# A nanobody against a DUF6898 domain, mutation by mutation

The surface we are looking at was a stretch of β-strands and a connecting loop, with hydrophobic side chains lying beside charged ones. It belonged to a DUF6898 domain-containing protein from a Rhodospirillaceae bacterium, and a nanobody covered it. Nothing here was measured: every structure and every effect on binding was predicted.

The target sequence: MARNTRPGRGSQRGSGASYLVEFQVIGASVKVSAIDPVSLLEVSIVGPASASEAELSRLAVRKLEYMLRKKAAPPDTRPGIKV

The starting nanobody: QVQLVESGGGLVQAGDSLRLSCAASGRISGIYTAAWFRQAPGKEREFVAAIGWDDGRTYYADSVRGRFTISKDNAKNTVNLRMNSLKSEDTAIYYCAASVLVPDDDSDDDEWKLYWGQGTQVTVSS

A model of the two together, with the target as the first chain:
């Protein structure tokens, strides 16, 4: 059975729990990347290496969730991030 | 107008390796992310691996981490999945997917769209 990548069908869970987060230390900084494996939207943030990973993860997920809301409608005409 | 074409599927034995390829073509301003998904009979489609196109950041489902490697070739607009130590549980149709920036003729901005390939069958026999 073909499955759509949209929420509300199948085993999709709410935001946060379904995201993948990766950390990369770059000198005194940490790059934190998060991806939604349903839409393939990816964001990243950079913070100090001394910052809490939990807090940096929360910030990355918040940025991802914000970007997902901005692209809620399929971009067949005008996406929500245009002028 | 963007097309994704997978190749490299087939029948192999457990423990074997296999390499899948996915080529993107059409009017493309850029690739944002690319990924592989799979769907086994009677199961939901599941995420396998993804790669960010700019920085090459890779993501893997826990079930394939350490065995599968996603990679990209910017010059050819291709994404590959090398699958090592294959198990019968890896049997599925594998789909390429990509989030692609395409020109929008009646807008002052390009558009992000998600495209899917047709799928390639991978069968792992014991």
């Amino acid at each position: 059975m073909a499955r759509n990548t949209r929420p509300g069908r199948g085993s999709q869970r709410g935001s946060g729990a379904s995201y993948l987060v990766e950390f990369q230390v770059i000198g005194a900084s940490v790059k934190v990347s998060a991806i939604d494996p349903v839409s393939l939207l990816e964001v990243s943030i950079v913070g100090p290496a001394s910052a809490s990973e939990a807090e940096l993860s929360r910030l990355a997920v918040r940025k991802l969730e914000y970007m997902l809301r901005k692209k809620a409608a399929p971009p067949d005409t005008r996406p929500g991030i245009k002028v | 107008q963007v097309q994704l074409v997978e190749s490299g599927g087939g029948l192999v034995q457990a423990g074997d390796s296999l390499r899948l390829s996915c080529a993107a073509s059409g009017r493309i301003s850029g690739i944002y992310t690319a990924a592989w998904f799979r769907q086994a009979p009677g199961k939901e489609r599941e995420f396998v691996a993804a790669i960010g196109w700019d920085d090459g950041r890779t993501y893997y489902a826990d079930s394939v981490r350490g065995r599968f490697t996603i990679s990209k070739d910017n010059a050819k607009n291709t994404v590959n999945l090398r699958m090592n130590s294959l198990k019968s549980e890896d049997t599925a149709i594998y789909y390429c997917a990509a989030s692609v920036l395409v020109p929008d003729d009646d807008s002052d901005d390009d558009e992000w769209k998600l495209y899917w390939g047709q799928g390639t069958q991978v069968t792992v026999s014991s």

Numbering runs sequentially along each chain, without an antibody scheme. At the outset, the binder's T33, A35, F37, S99 and L114 gathered around target L40, while its F47 lay against L20 and P37. Its CDR2 loop faced the strands carrying target E22, K31 and E42. Each variant was built on the best design so far, which I'll call the parent.

## S99->N/D109->Y

Per the model, binding after S99->N/D109->Y moved downward relative to the parent. Both positions lay in CDR3, where S99 had rested on target L40 and D109 had no lasting contact. The variant could not be placed reliably on the target, leaving the cause open.

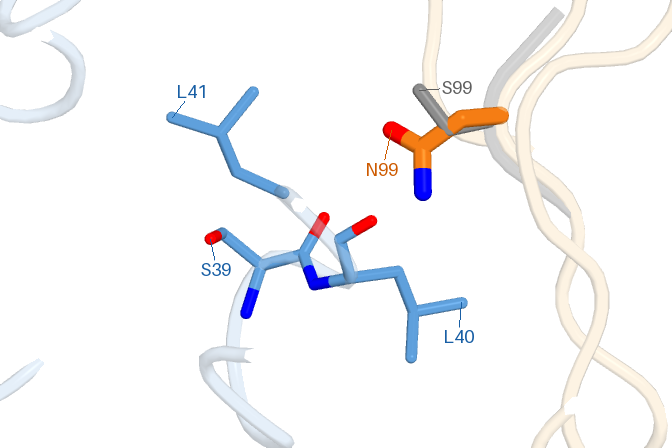
S99->N, overlaid on the parent's pose near target S39, L40 and L41, with the old side chain gray, the new one orange and target residues blue. Throughout, dashed lines are the polar contacts of just the one model drawn; the text follows the consensus of the predictions, so the two can differ.

## G52->Y/Y59->R/A97->L/D109->Y

The G52->Y/Y59->R/A97->L/D109->Y variant was predicted to reduce affinity, and no trustworthy complex emerged. In CDR2, Y59 had covered target L20, E22 and I35 and hydrogen-bonded to E42. Binder G52 and A97 had only grazed E42 and L40, respectively. Losing a ring or crowding those small positions could each have hurt.

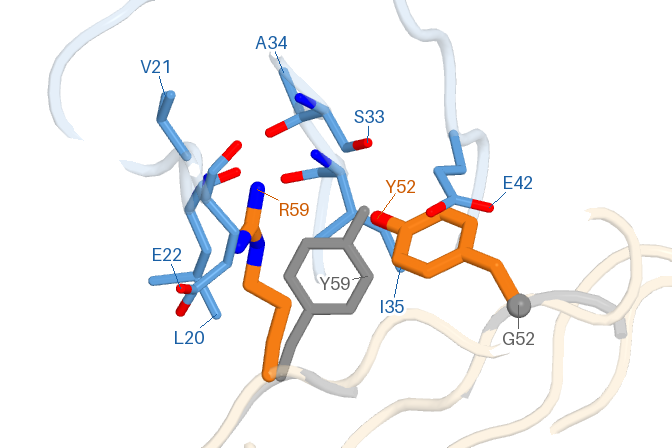
Y59->R and G52->Y, overlaid on the parent's pose near target L20, E22, I35 and E42.

## Y32->H/S99->R/D109->E/W112->Y

Note on Y32->H/S99->R/D109->E/W112->Y: predicted binding went up sharply, and this became the parent. In CDR1, H32 kept the tyrosine's contacts with target L41 and E42, including the backbone hydrogen bond. R99 reached L41 as well as L40, although its charge came near target K71. Y112 gave up the tryptophan's contact with K71, and E109 stayed unengaged.

Arginine's long aliphatic stem plausibly suited the two leucines. But the pose also shifted, bringing binder R65 near target R9, and no single mutation could take the credit.

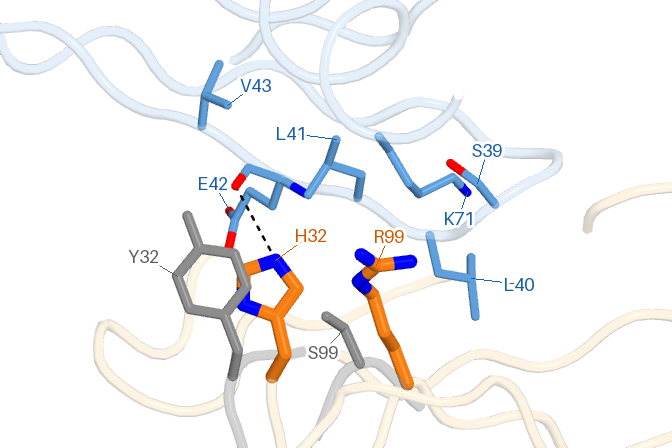
Y32->H and S99->R beside target L40, L41, E42 and K71.

## A35->Y/D108->Y

Per the model, binding after A35->Y/D108->Y fell far below the parent's, with no dependable pose. The binder's A35 had sat against target L40, while D108 had no steady partner. A tyrosine may simply have been too large for the space beside that leucine.

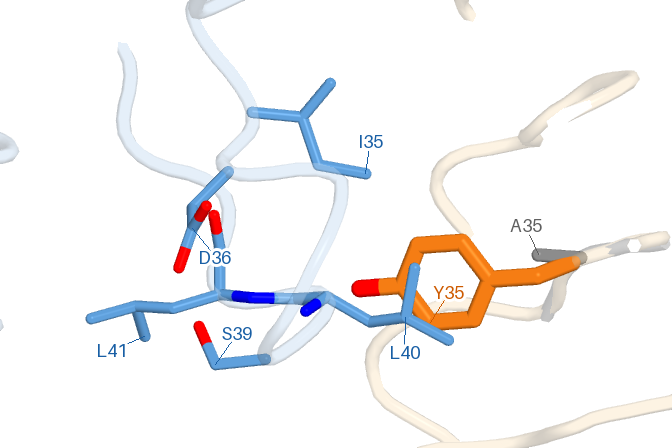
A35->Y, overlaid on the parent's pose near target I35, S39 and L40.

## Y59->F/E109->Y

In the modelled complex, Y59->F/E109->Y was roughly affinity-neutral, so the parent stayed. F59 lost the hydrogen bond to target E42 but kept the ring's packing and added A34. Binder R57 picked up target S33, T33 let go of I35, and Y109 found no stable contact. The ring seemed to matter more than its hydroxyl.

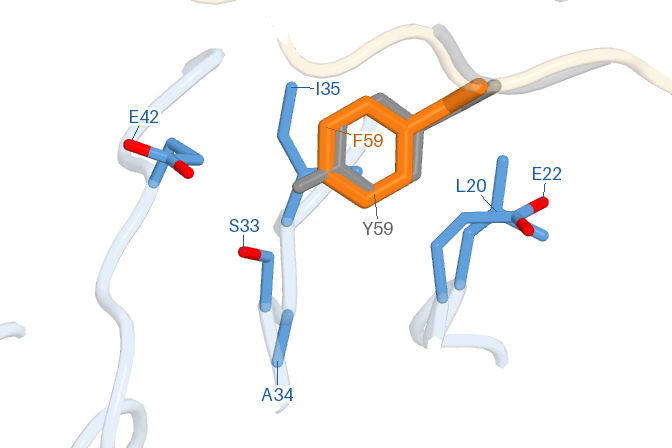
Y59->F among target L20, E22, S33, A34, I35 and E42.

## R99->N/E109->Y

Note on R99->N/E109->Y: predicted binding went down steeply, and the model could not settle on a complex. E109->Y had just been tolerated in other company, so suspicion fell on position 99. A short, polar asparagine would struggle to span target L40 and L41 as arginine had.

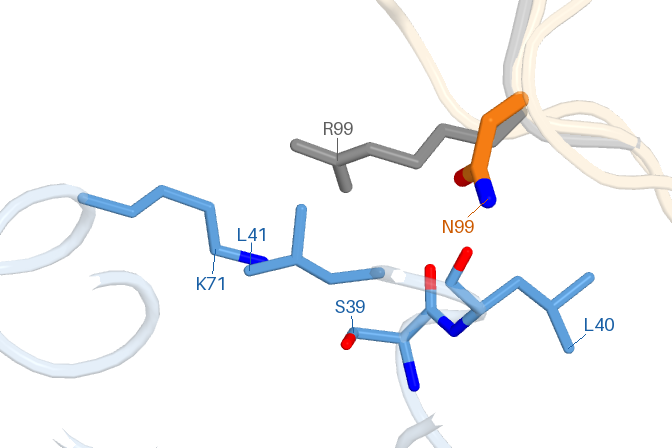
R99->N, overlaid on the parent's pose near target L40, L41 and K71.

## T33->I/G52->S/R57->N/L114->V

Per the model, binding after T33->I/G52->S/R57->N/L114->V dropped a long way. The binder's S52 and N57 both hydrogen-bonded to target E42, and N57 also to S33, but the R57 salt bridge to E22 was gone. I33 lost threonine's hydrogen bond to the L40 backbone, V114 only brushed L40, and H32 lost its bond to the E42 backbone. The new polar contacts apparently did not make up for a looser hold on this edge.

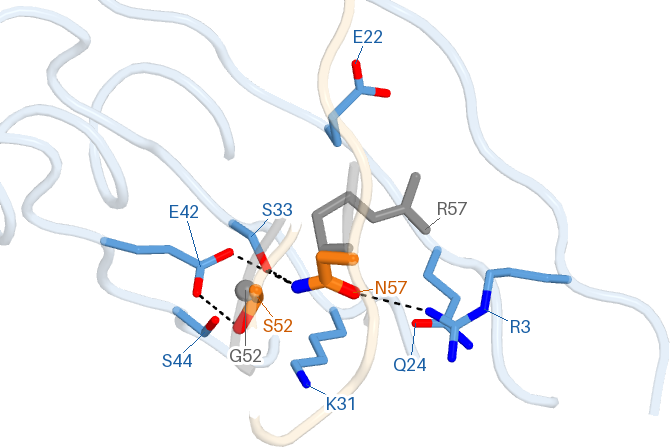
R57->N and G52->S near target E22, K31, S33 and E42.

## G52->S/E109->Y

The G52->S/E109->Y variant was predicted to reduce affinity greatly, and its placement was uncertain. With Y109 tolerated earlier, the serine was the likelier cause. Binder position 52, right beside target E42, may have needed glycine's small size or backbone freedom.

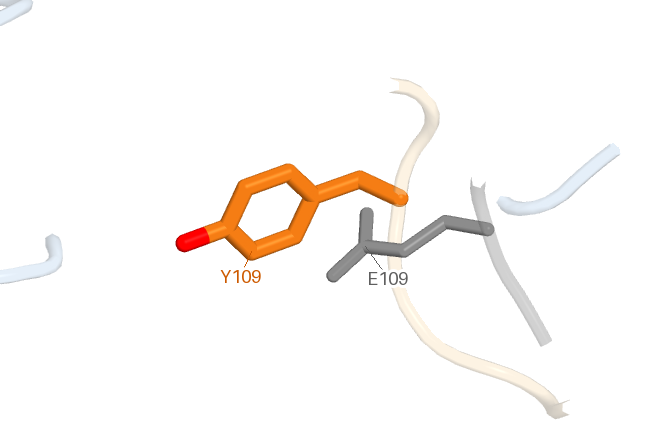
E109->Y, overlaid on the parent's pose, with no target residue close enough to draw.

## H32->R/R57->T

Note on H32->R/R57->T: computed binding went down heavily. R32 made no lasting contact where histidine had held target L41 and E42. T57 traded the salt bridge with target E22 for a glancing touch, and binder T33 slipped off I35. Two contact points weakened together, so this variant alone could not separate them.

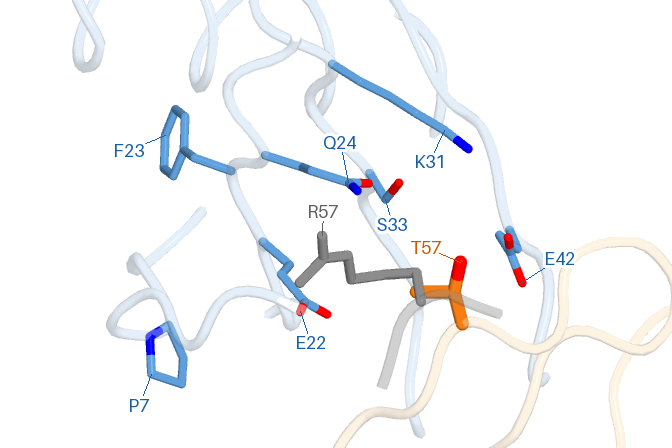
R57->T near target E22, Q24, K31, S33 and E42.

## G52->S/R57->L/T58->Q/Y59->N

Per the model, binding after G52->S/R57->L/T58->Q/Y59->N moved far downward, and no credible pose remained. This CDR2 rewrite removed the ring at 59 and the salt bridge to target E22, altered T58 at the fringe, and repeated the suspect serine. Several causes were plausible.

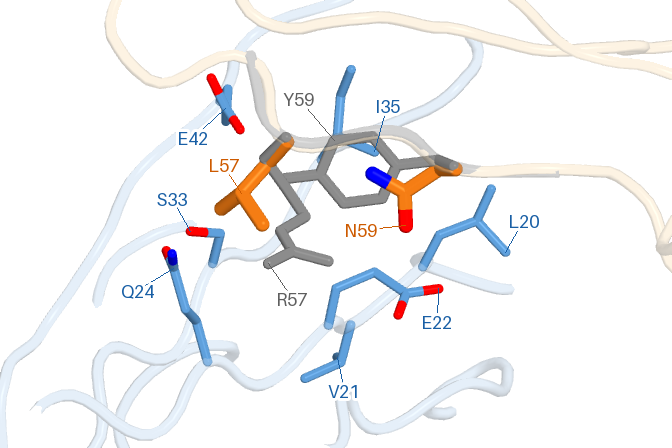
Y59->N and R57->L, overlaid on the parent's pose near target L20, E22, I35 and E42.

## A35->L/D55->L/R99->P/L114->S

The A35->L/D55->L/R99->P/L114->S variant came with a large predicted loss of affinity and no reliable structure of the complex. Three mutations hit binder residues around target L40, adding bulk at 35 and removing reach at 99 and 114. The fourth took away D55's salt-bridging partnership with target K31.

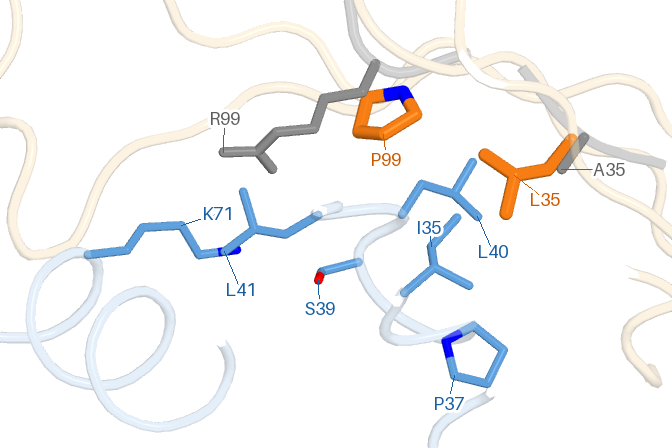
R99->P and A35->L, overlaid on the parent's pose near target I35, L40, L41 and K71.

## R57->M/Y59->W

Note on R57->M/Y59->W: predicted binding stayed about level, and the parent was kept. W59 covered the same target patch, added V21, and hydrogen-bonded to the S33 backbone instead of E42. M57 lay against E22 and S33 without a salt bridge, while binder H32 lost L41. A larger aromatic evidently fitted, and the charge at 57 looked dispensable in this pairing.

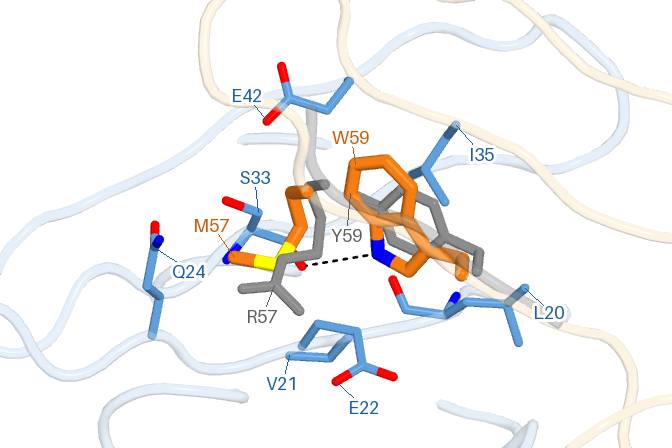
Y59->W and R57->M beside target L20, V21, E22, S33 and E42.

## D55->Q/Y59->Q

Per the model, binding after D55->Q/Y59->Q sank well below the parent's, leaving no convincing pose. Glutamine offered neither a negative charge for target K31 nor a flat face for L20 and I35. Either loss might have mattered.

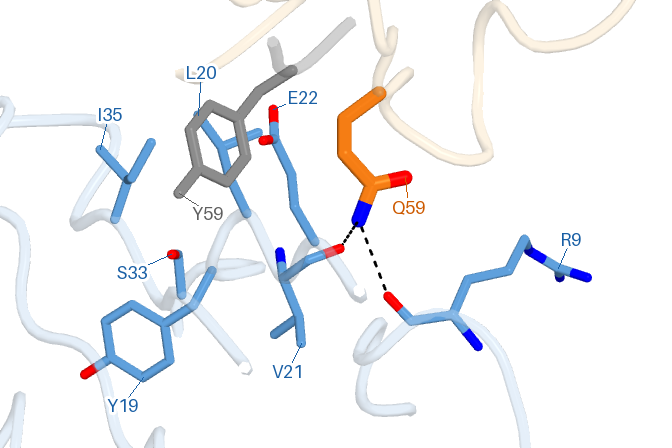
Y59->Q near target L20, E22, S33 and I35.

## Y59->L/D108->R

The Y59->L/D108->R variant was strongly affinity-reducing in the prediction, with its pose unresolved. Leucine kept position 59 hydrophobic but lacked the ring's breadth across the target strands. That suggested shape mattered, though the charge reversal at the noncontacting binder position 108 could also have contributed.

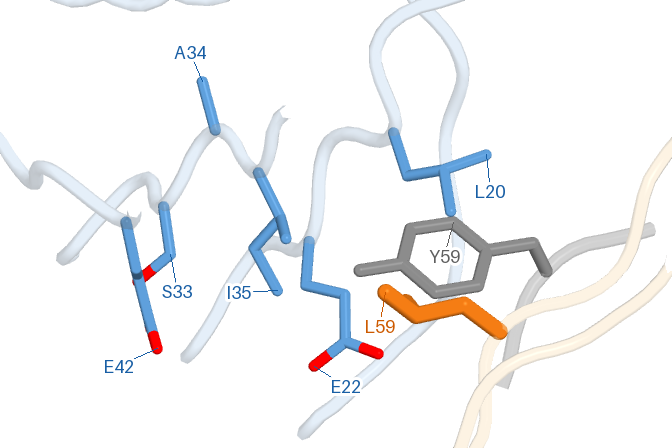
Y59->L near target L20, E22, S33, I35 and E42.

## T58->Q/L114->R

Note on T58->Q/L114->R: expected binding went down markedly, and the binder had no well-defined placement. T58 had only skimmed target E22, whereas L114 had pressed against L40. Replacing that leucine-to-leucine contact with a charged residue seemed the more probable problem.

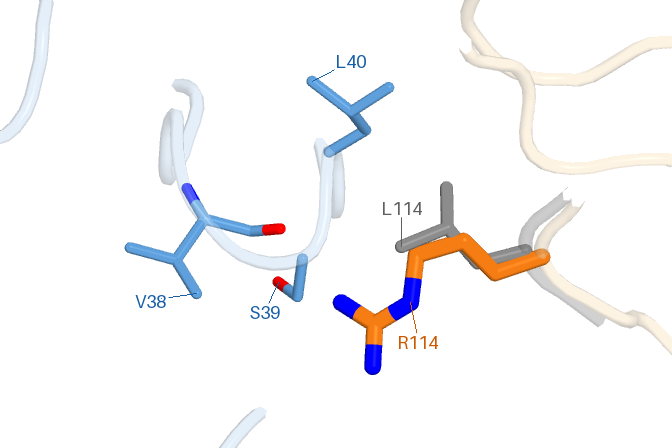
L114->R, overlaid on the parent's pose near target V38, S39 and L40.

## R57->T/Y59->F

Per the model, binding after R57->T/Y59->F moved upward, and this became the parent. F59 again spread across target L20, E22, S33, A34, I35 and E42, without the hydroxyl's hydrogen bond. T57 gave up the salt bridge and only lightly touched its neighbours, while binder T33 lost I35.

The contacts did not readily explain the gain. Y59->F had been part of a tie, so the threonine or the pairing may have helped. The result also made H32->R the likelier culprit in the earlier loss with T57.

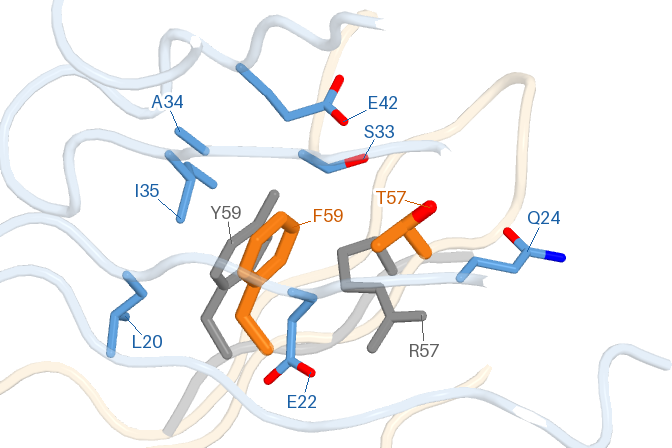
Y59->F and R57->T beside target L20, E22, S33, I35 and E42.

## T33->I/F59->Y

The T33->I/F59->Y variant was predicted to lower affinity, and it sat differently on the target. I33 exchanged the hydrogen bond to the L40 backbone for packing against L20, I35, P37 and L40. Y59 moved over to target S18 and P37. Threonine's hydroxyl may have helped keep the binder in register.

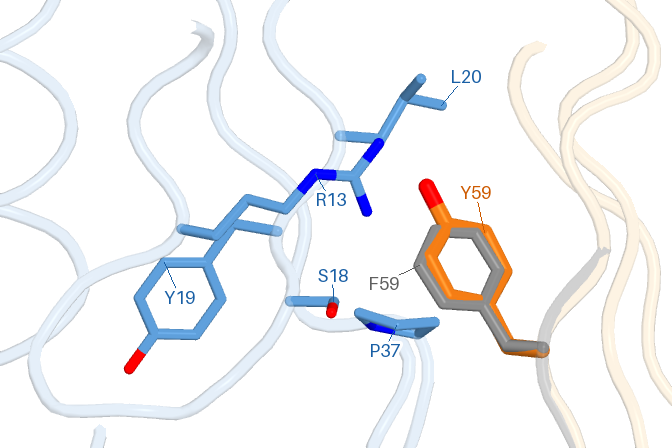
F59->Y near target S18, L20 and P37, with the parent laid onto the new pose.

## H32->Y/F59->Y

Note on H32->Y/F59->Y: predicted binding went down substantially, and no pose could be trusted. Both tyrosines had made good contacts in the starting binder, with target L41 and E42 at position 32 and across the strands at 59. Those contacts did not explain the loss, which suggested that their value depended on the other mutations present.

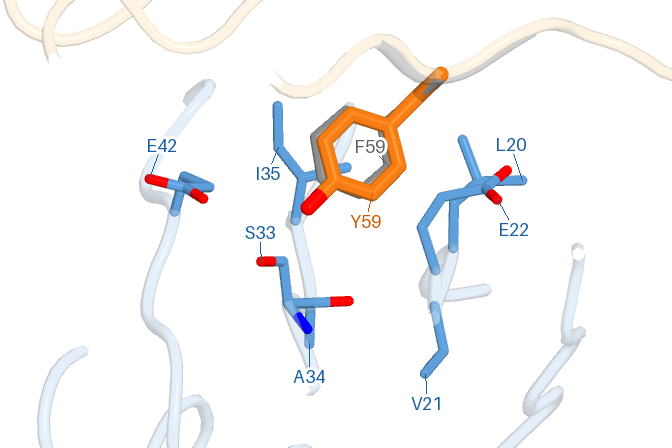
F59->Y, overlaid on the parent's pose near target L20, E22, I35 and E42.

## A35->V/D108->S

Per the model, binding after A35->V/D108->S declined sharply, again without a secure pose. Valine added only modest bulk against target L40, yet it fared like tyrosine and leucine before it. A tight space was the simplest reading, though binder position 35 was never changed alone.

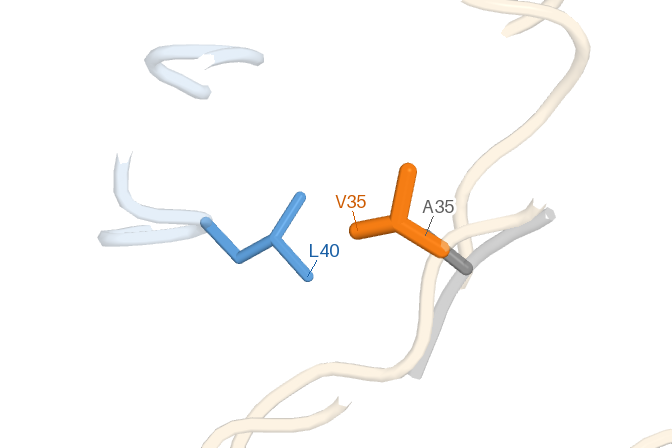
A35->V, overlaid on the parent's pose beside target L40.

## What the predictions favored

The best design carried Y32->H/R57->T/Y59->F/S99->R/D109->E/W112->Y. Its interface was modelled with confidence, and its predicted binding was far better than the starting nanobody's.

Its sequence: QVQLVESGGGLVQAGDSLRLSCAASGRISGIHTAAWFRQAPGKEREFVAAIGWDDGTTFYADSVRGRFTISKDNAKNTVNLRMNSLKSEDTAIYYCAARVLVPDDDSDEDEYKLYWGQGTQVTVSS

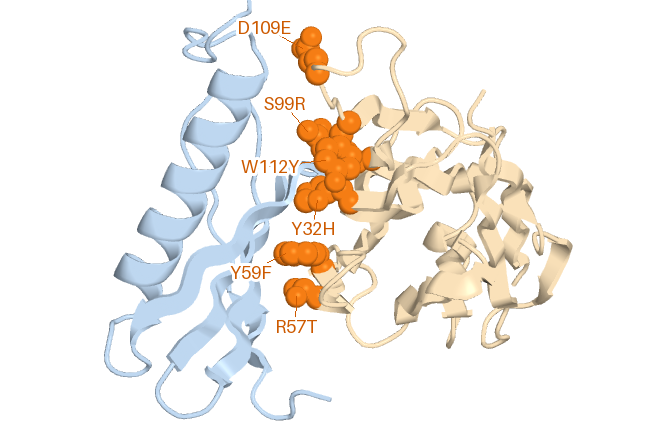
The whole final complex, with the target pale blue, the binder pale orange and side chains that differ from the start as orange spheres.

So what did this target want? The predictions favored a close fit around its L40: a small alanine at binder position 35, hydrophobic F37 and L114, and a long R99 reaching on to L41. Binder T33 and H32 supplied hydrogen bonds to the backbone of target L40 and E42.

Across the strands, they favored an aromatic at binder position 59 over target L20 and I35, best of all phenylalanine paired with T57, with F47 alongside. Binder D55 and R65 kept salt bridges to target K31 and E22, while the one from position 57 could be spared.

Most mutations came in groups, so the warnings remain inferences. The predictions argued against enlarging the binder's A35 or G52, replacing H32 or T33, shortening R99, making position 114 smaller or charged, and giving up the ring at 59.